Student: The target is D-aminoacyl-tRNA deacylase from Cutibacterium acnes: MRVVIQRATSAEVVVEGRTVGSLTTPGLVVLVGVTGTDTATTAEKLAEKVWGLRILSEEKSASDLNAPLLVVSQFTLYASTRKGRRPSWSAAAPGPVSEPLVDHFVTHLRSLGAHVETGIFGADMKVGLVNDGPMTILIDTDDWH

The starting minibinder is: SPIIIIPPNEDGIVTIEVLDEDGNVIKYETVKAEEEDGVYRYIIVISKPNSDKPFILFVEVKGNRIIYEVPNPPYFDNQ

Modelled complex:
Amino acid sequence: MRVVIQRATSAEVVVEGRTVGSLTTPGLVVLVGVTGTDTATTAEKLAEKVWGLRILSEEKSASDLNAPLLVVSQFTLYASTRKGRRPSWSAAAPGPVSEPLVDHFVTHLRSLGAHVETGIFGADMKVGLVNDGPMTILIDTDDWH
Amino acid sequence: SPIIIIPPNEDGIVTIEVLDEDGNVIKYETVKAEEEDGVYRYIIVISKPNSDKPFILFVEVKGNRIIYEVPNPPYFDNQ
Repeated sequence: MRVVIQRATSAEVVVEGRTVGSLTTPGLVVLVGVTGTDTATTAEKLAEKVWGLRILSEEKSASDLNAPLLVVSQFTLYASTRKGRRPSWSAAAPGPVSEPLVDHFVTHLRSLGAHVETGIFGADMKVGLVNDGPMTILIDTDDWH
Repeated sequence: SPIIIIPPNEDGIVTIEVLDEDGNVIKYETVKAEEEDGVYRYIIVISKPNSDKPFILFVEVKGNRIIYEVPNPPYFDNQ
């Protein structure tokens, strides 16, 4: 399971010209990708990592500051280049697998006390933000073993 | 691993630095973006040393504003 995390002073998800989720205070934009070998345990452990990661001001976590999260599914986090230079998406989990795991990731964050805003799974989305730091954080759970 | 996205220069070149846990640069990547009215559009490909499965991001940048584009998955439109 993969995430891309960006600090933002504000953010919104737009679908068909309408805002469907937002950050109105400083927090984290979290793009989430799922692969076919991911489990509910994978999603829980990744949620706990994101919640406790000390990447906010003064090395504080989202849990330390009670910072809001905007979580958006992003299947392009699992590209495949094996078949030459053109990417394919065969490494990304199909919707019946990925949607429940993204939902579980969000539900687990909320159980930890997080305020979580979301996009719409499988929609064509624009995730706009005002950048709040030079760093973007990449996490891949395959690196945990 | 964190990355740093340095805004496009006057030639529309975006610099990307990938950092290890100690803050050392482990990868440079430069991307030429298309510019129209101060908006830069580019595709970021982040490759891990031991993987043929890069992260791909579709990004628009205008000043300190970032837009990540999240396309509809080609295989998934089920309820």

Tutor: All structures and binding outcomes here are predictions, not measurements.

Student: What does N64->Y/V70->L do to the binder?

Tutor: N64 and V70 make backbone hydrogen bonds with target N131 and M125 respectively, and V70 rests against target Q74 and M125. The modelled interaction gets far weaker, so the start remains the baseline. No reliable bound arrangement emerges to show which change is responsible.

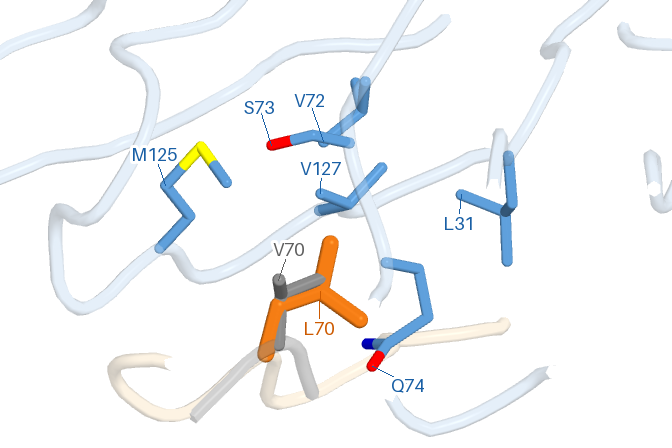
V70->L near target V72, Q74 and M125, with the old side chain gray, the new one orange and target residues blue. In every panel, a dashed line is a polar contact in that particular model; only those that persist from model to model count as bonds in the text.

Student: How about K53->T/I56->V/I66->T/N72->A?

Tutor: K53 contacts target R2 and A91; I56, target T76, A79, P87 and W89; I66, target L129 and N131; and N72, target G122 and D124. This variant is expected to be a stronger binder and becomes the baseline. T53 and T66 add hydrogen bonds to target R2 and N131, which may outweigh the contacts that V56 and A72 give up, though no change is isolated.

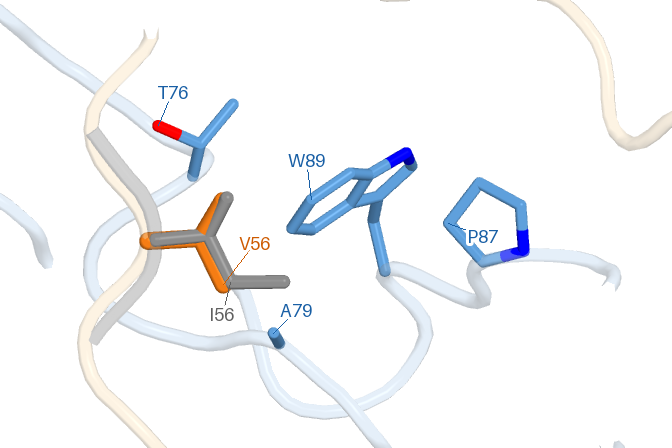
I56->V beside target T76, A79, P87 and W89.

Student: And K48->N/V70->I/P71->K?

Tutor: K48 forms salt bridges with target D140 and D143, V70 touches target V72, Q74 and M125, and P71 lies against target F75 and T76. The modelled interaction stays about the same, and the baseline holds. N48 hydrogen-bonds to both aspartates, I70 also reaches target V127, and K71 only grazes the surface, so gains and losses may cancel.

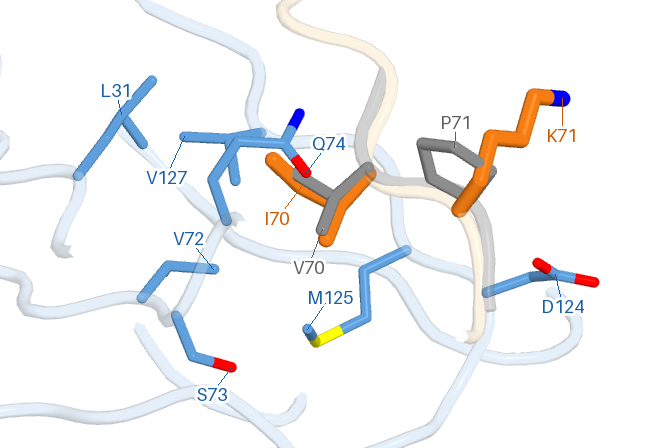
V70->I/P71->K near target Q74, D124, M125 and V127.

Student: What about P54->A alone?

Tutor: P54 rests on target A79 and pairs with its backbone. The change is predicted to stabilize the complex and is carried forward. Alanine keeps the pairing, and binder D52 gains a backbone bond with target T81. Removing the rigid proline ring may let this strand and the preceding loop settle better.

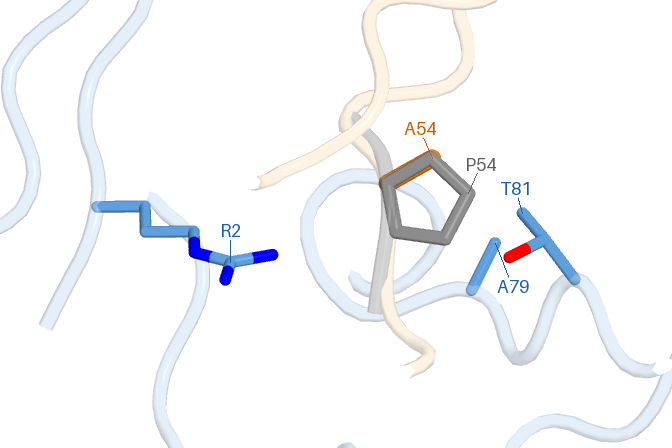
P54->A beside target R2, A79 and T81.

Student: What if K48->E reverses a charge?

Tutor: K48, in a loop, pairs with target D140 and D143. The reversal is predicted to be tolerated, without displacing the baseline. Glutamate now faces like charges, while binder V56 and F58 gain contact with target W89. Those salt bridges probably contribute little.

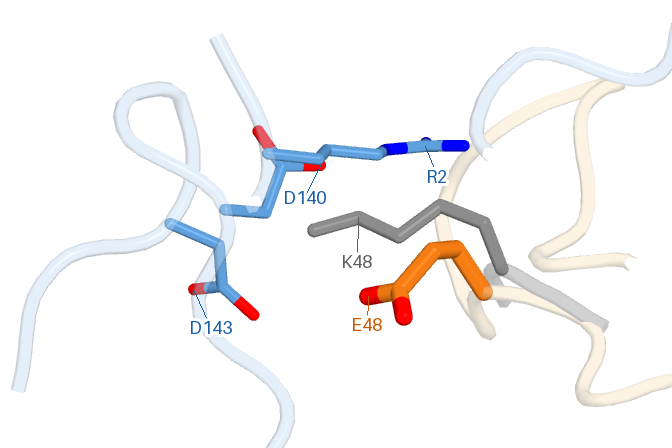
K48->E near target R2, D140 and D143.

Student: How does A54->K fare?

Tutor: A54 has only its backbone bond to target A79. Predicted binding is essentially unchanged, so alanine stays. Lysine keeps that bond and adds one to target T81, but binder D52 loses its backbone pairing there, perhaps an even trade.

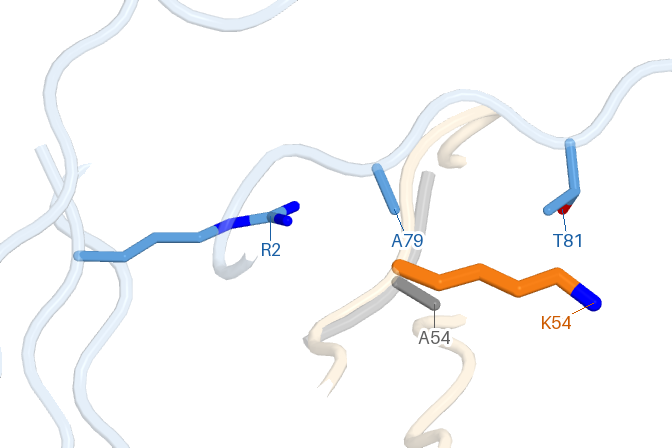
A54->K beside target R2, A79 and T81.

Student: What happens with P2->L/F55->E/V56->N/V70->I?

Tutor: All sit in strands. P2 touches target M135 and I137; F55, target R2, V4, L77 and L138; V56, target T76 and A79; and V70, target V72, Q74 and M125. This is expected to be a far weaker binder and is dropped. It cannot be placed on the target with confidence. Making neighbouring hydrophobic residues polar together may be costly, but the changes cannot be separated.

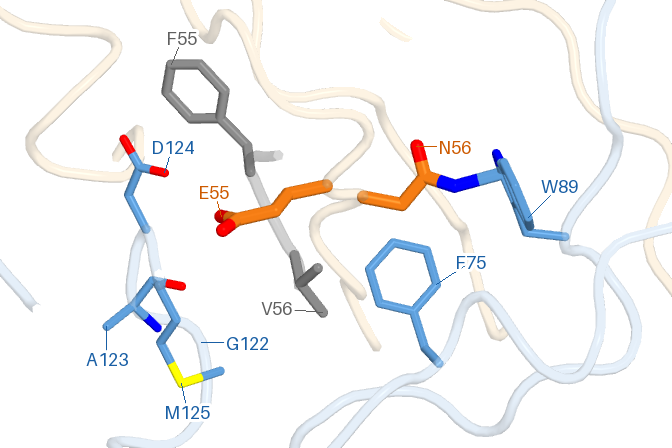
F55->E/V56->N, with the old binder overlaid on the new pose, near target F75, W89 and M125.

Student: And V61->F/Y68->F/E69->T?

Tutor: V61 has no consistent target contact, Y68 sits against target L31 and L129, and E69 forms a salt bridge with target K126. The combination is predicted to be damaging and is set aside. F61 stays off the target, F68 keeps the packing, and T69 hydrogen-bonds to that lysine. Binder I3 loses its pairing with target T136, but the contacts single out no cause.

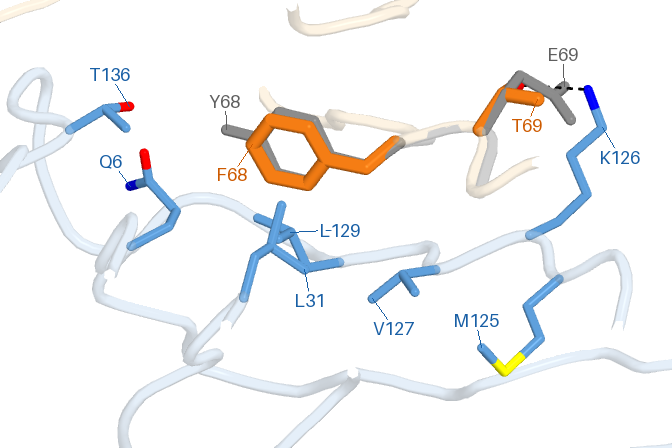
Y68->F/E69->T near target L31, K126 and L129.

Student: What comes of S1->I/P71->E?

Tutor: S1 brushes target L138, and P71 leans on target F75. The modelled interaction gets weaker, so neither is kept. I1 gains a backbone bond with that leucine and E71 still touches the phenylalanine, while binder T66 loses its bond to target N131. Losing proline's stiffness while placing an acid near target D124 might contribute.

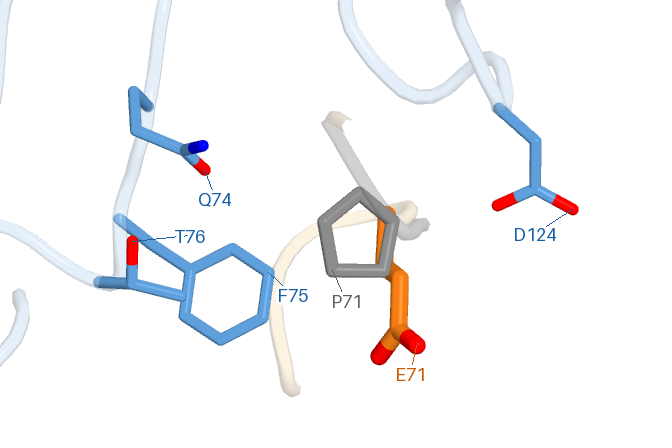
P71->E beside target Q74, F75, T76 and D124.

Student: Does I67->L matter?

Tutor: I67 lies along target K126. The swap is predicted to be neutral, and isoleucine remains. Leucine makes the same contact, suggesting that the exact branching is unimportant here.

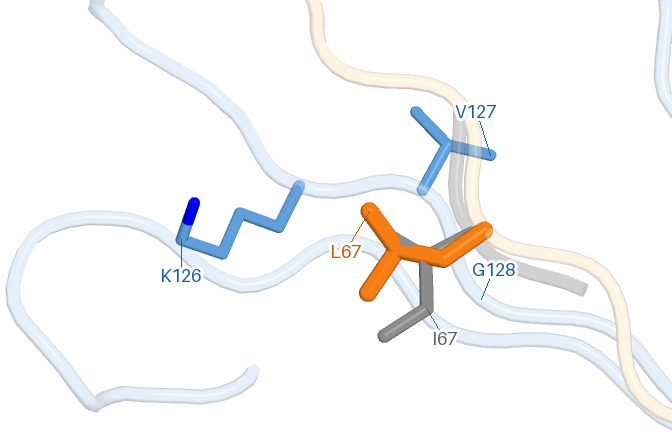
I67->L beside target K126, V127 and G128.

Student: What about V56->S?

Tutor: V56 bonds through its backbone to target T76 and touches both it and target A79. Serine is predicted to be tolerated, though the baseline is unchanged. It loses the alanine contact but retains the backbone bonds, which probably matter more than side-chain bulk.

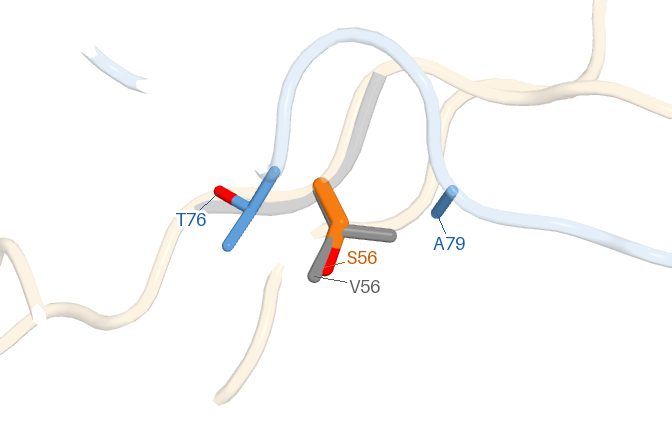
V56->S beside target T76 and A79.

Student: How does I13->T/F55->W/P71->K compare?

Tutor: I13 has no lasting target contact, F55 covers target R2, V4, L77 and L138, and P71 meets target F75. The variant is predicted to destabilize the complex and is discarded. W55 loses target V4 and touches target D140 instead, while K71 adds a backbone bond to target Q74. The larger ring may fit the hydrophobic patch less well, though it is not changed alone.

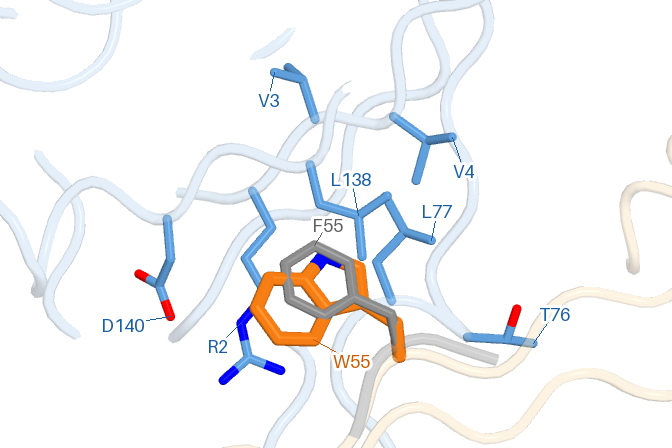
F55->W among target R2, V4, L77, L138 and D140.

Student: And S1->G/I6->S/Y68->F?

Tutor: S1 skims target L138, I6 has no regular partner on the target, and Y68 presses on target L31 and L129. The modelled interaction gets slightly stronger, making this the baseline. G1 gains a backbone bond to target L138, and F68 keeps tyrosine's contacts, so the hydroxyl seems dispensable against these leucines. The small gain belongs to the set.

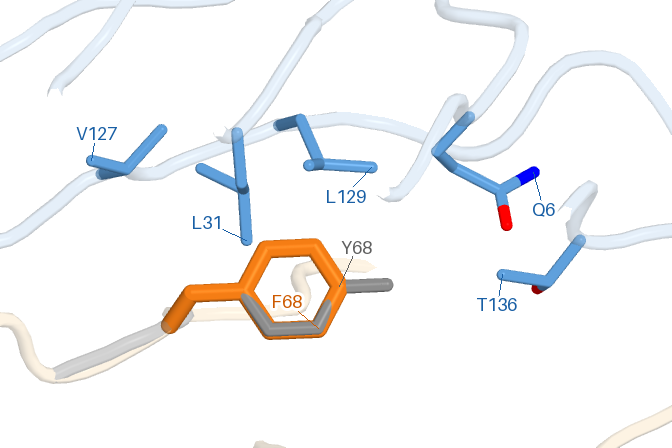
Y68->F near target L31, V127 and L129.

Student: What does A54->V/F55->E/E69->G do?

Tutor: A54 pairs with target A79, F55 spans target R2, V4, L77 and L138, and E69 has its salt bridge to target K126. The result is expected to be a slightly weaker binder and is not kept. E55 loses target V4 and L138, and G69 loses the salt bridge. New packing by V54 on target A79, and bonds from binder Y75 to the backbone of target W89 and A92, may soften those losses.

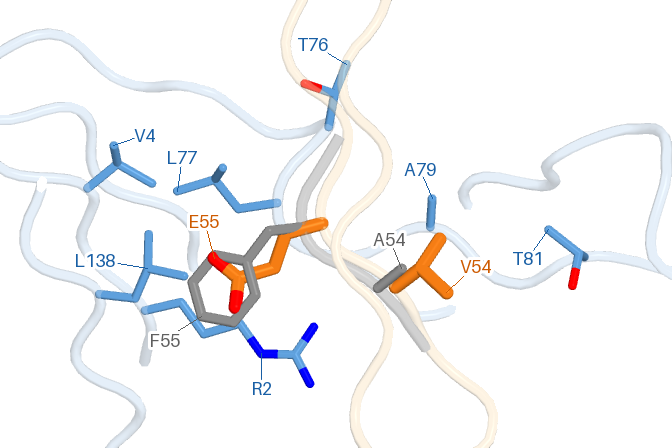
A54->V/F55->E near target R2, V4, L77, A79 and L138.

Student: How about V18->F/V61->F?

Tutor: Both valines sit in strands without steadily touching the target. The pair is predicted to be advantageous and joins the baseline. Neither phenylalanine makes steady contact either, and binder A72 merely trades packing on target D124 for a backbone hydrogen bond. The contacts do not explain the gain; better packing within the binder is one possibility.

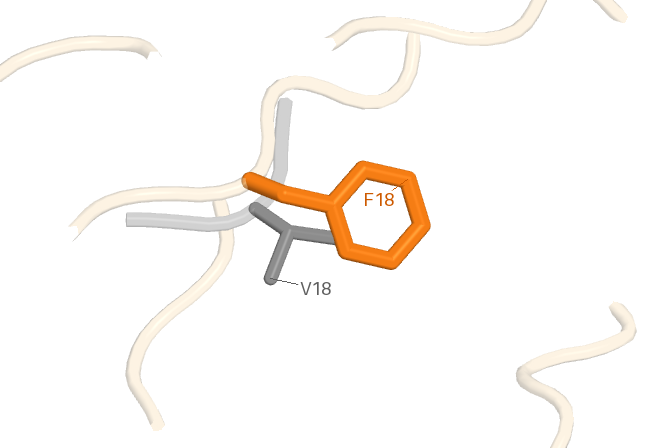
V18->F, with no target residue near enough to draw.

Student: What follows from S47->Q/E69->T?

Tutor: S47 has no persistent target contact, while E69 pairs with target K126. The modelled interaction hardly moves, so the baseline stands. Q47 hydrogen-bonds to target T81, T69 replaces the salt bridge with a hydrogen bond, and the binder's first strand shifts its pairing along target T136 to L138. These look like comparable alternatives.

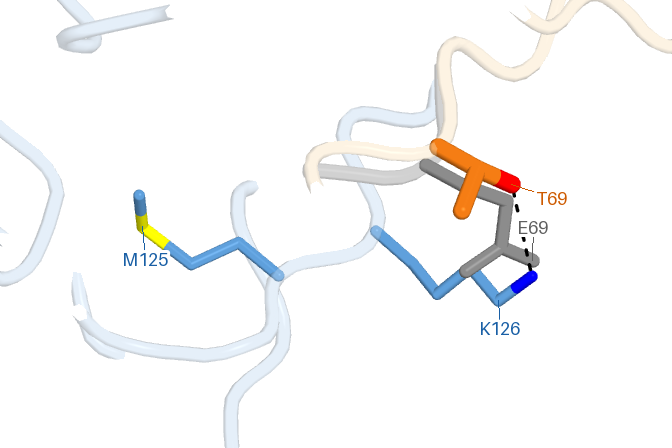
E69->T beside target M125 and K126.

Student: And F68->W/E69->G/P73->Y?

Tutor: F68 contacts target L31 and L129, E69 target Q74 and K126, and P73 target F75 and G122. This variant is expected to bind about as well and is not adopted. W68 also reaches target Q6 and V29, and Y73 spreads onto target P94 and F121, among others, while G69 gives up the salt bridge. A broader footprint apparently need not improve the prediction.

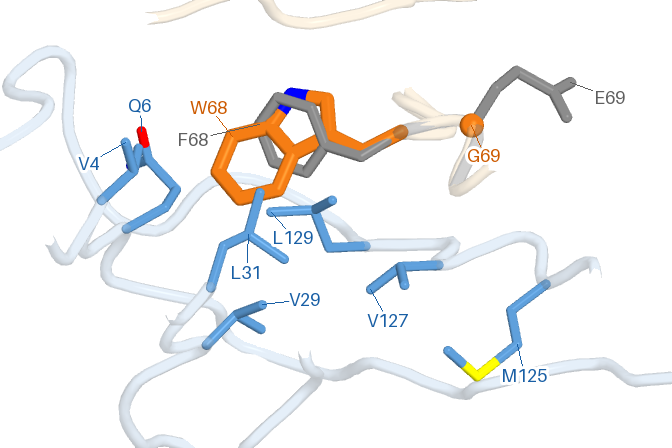
F68->W/E69->G near target Q6, V29, L31 and L129.

Student: Which design ranks highest overall?

Tutor: The one carrying S1->G/I6->S/V18->F/K53->T/P54->A/I56->V/V61->F/I66->T/Y68->F/N72->A. It has a confidently modelled interface and is expected to be a far stronger binder than the start. Its sequence is: GPIIISPPNEDGIVTIEFLDEDGNVIKYETVKAEEEDGVYRYIIVISKPNSDTAFVLFVEFKGNRTIFEVPAPPYFDNQ

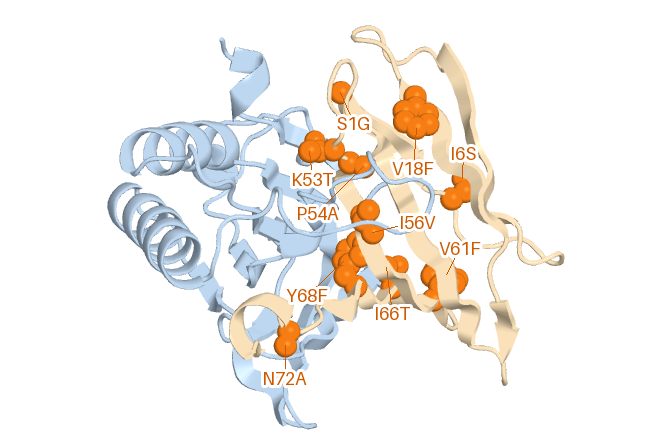
The final complex, with the target pale blue, the binder pale orange and side chains that differ from the start as orange spheres.

Student: So what does this target want from a binder?

Tutor: The predictions favor strands that pair with its backbone: binder 54 and 56 with target A79 and T76, binder 66, 68 and 70 with target L129, V127 and M125, and binder 3 with target T136. They also favor hydrophobic cover, with phenylalanine at 55 on target V4, L77 and L138, an aromatic ring at 68 on target L31 and L129, and valine or isoleucine at 70. The binder's prolines at 71, 73 and 74 gather around target F75.

Alanine is preferred over proline at binder 54, the only gain traced to a single change. Hydrogen-bonding threonines at 53 and 66, and phenylalanines at 18 and 61, are favored within their groups. Positions 48, 56, 67 and 69 accept some variety, and the salt bridges at 48 and 69 seem optional.

The predictions argue against making binder 55 and 56 polar together, tryptophan or glutamate at 55, glutamate at 71, and N64->Y/V70->L, although each warning comes from variants with several changes.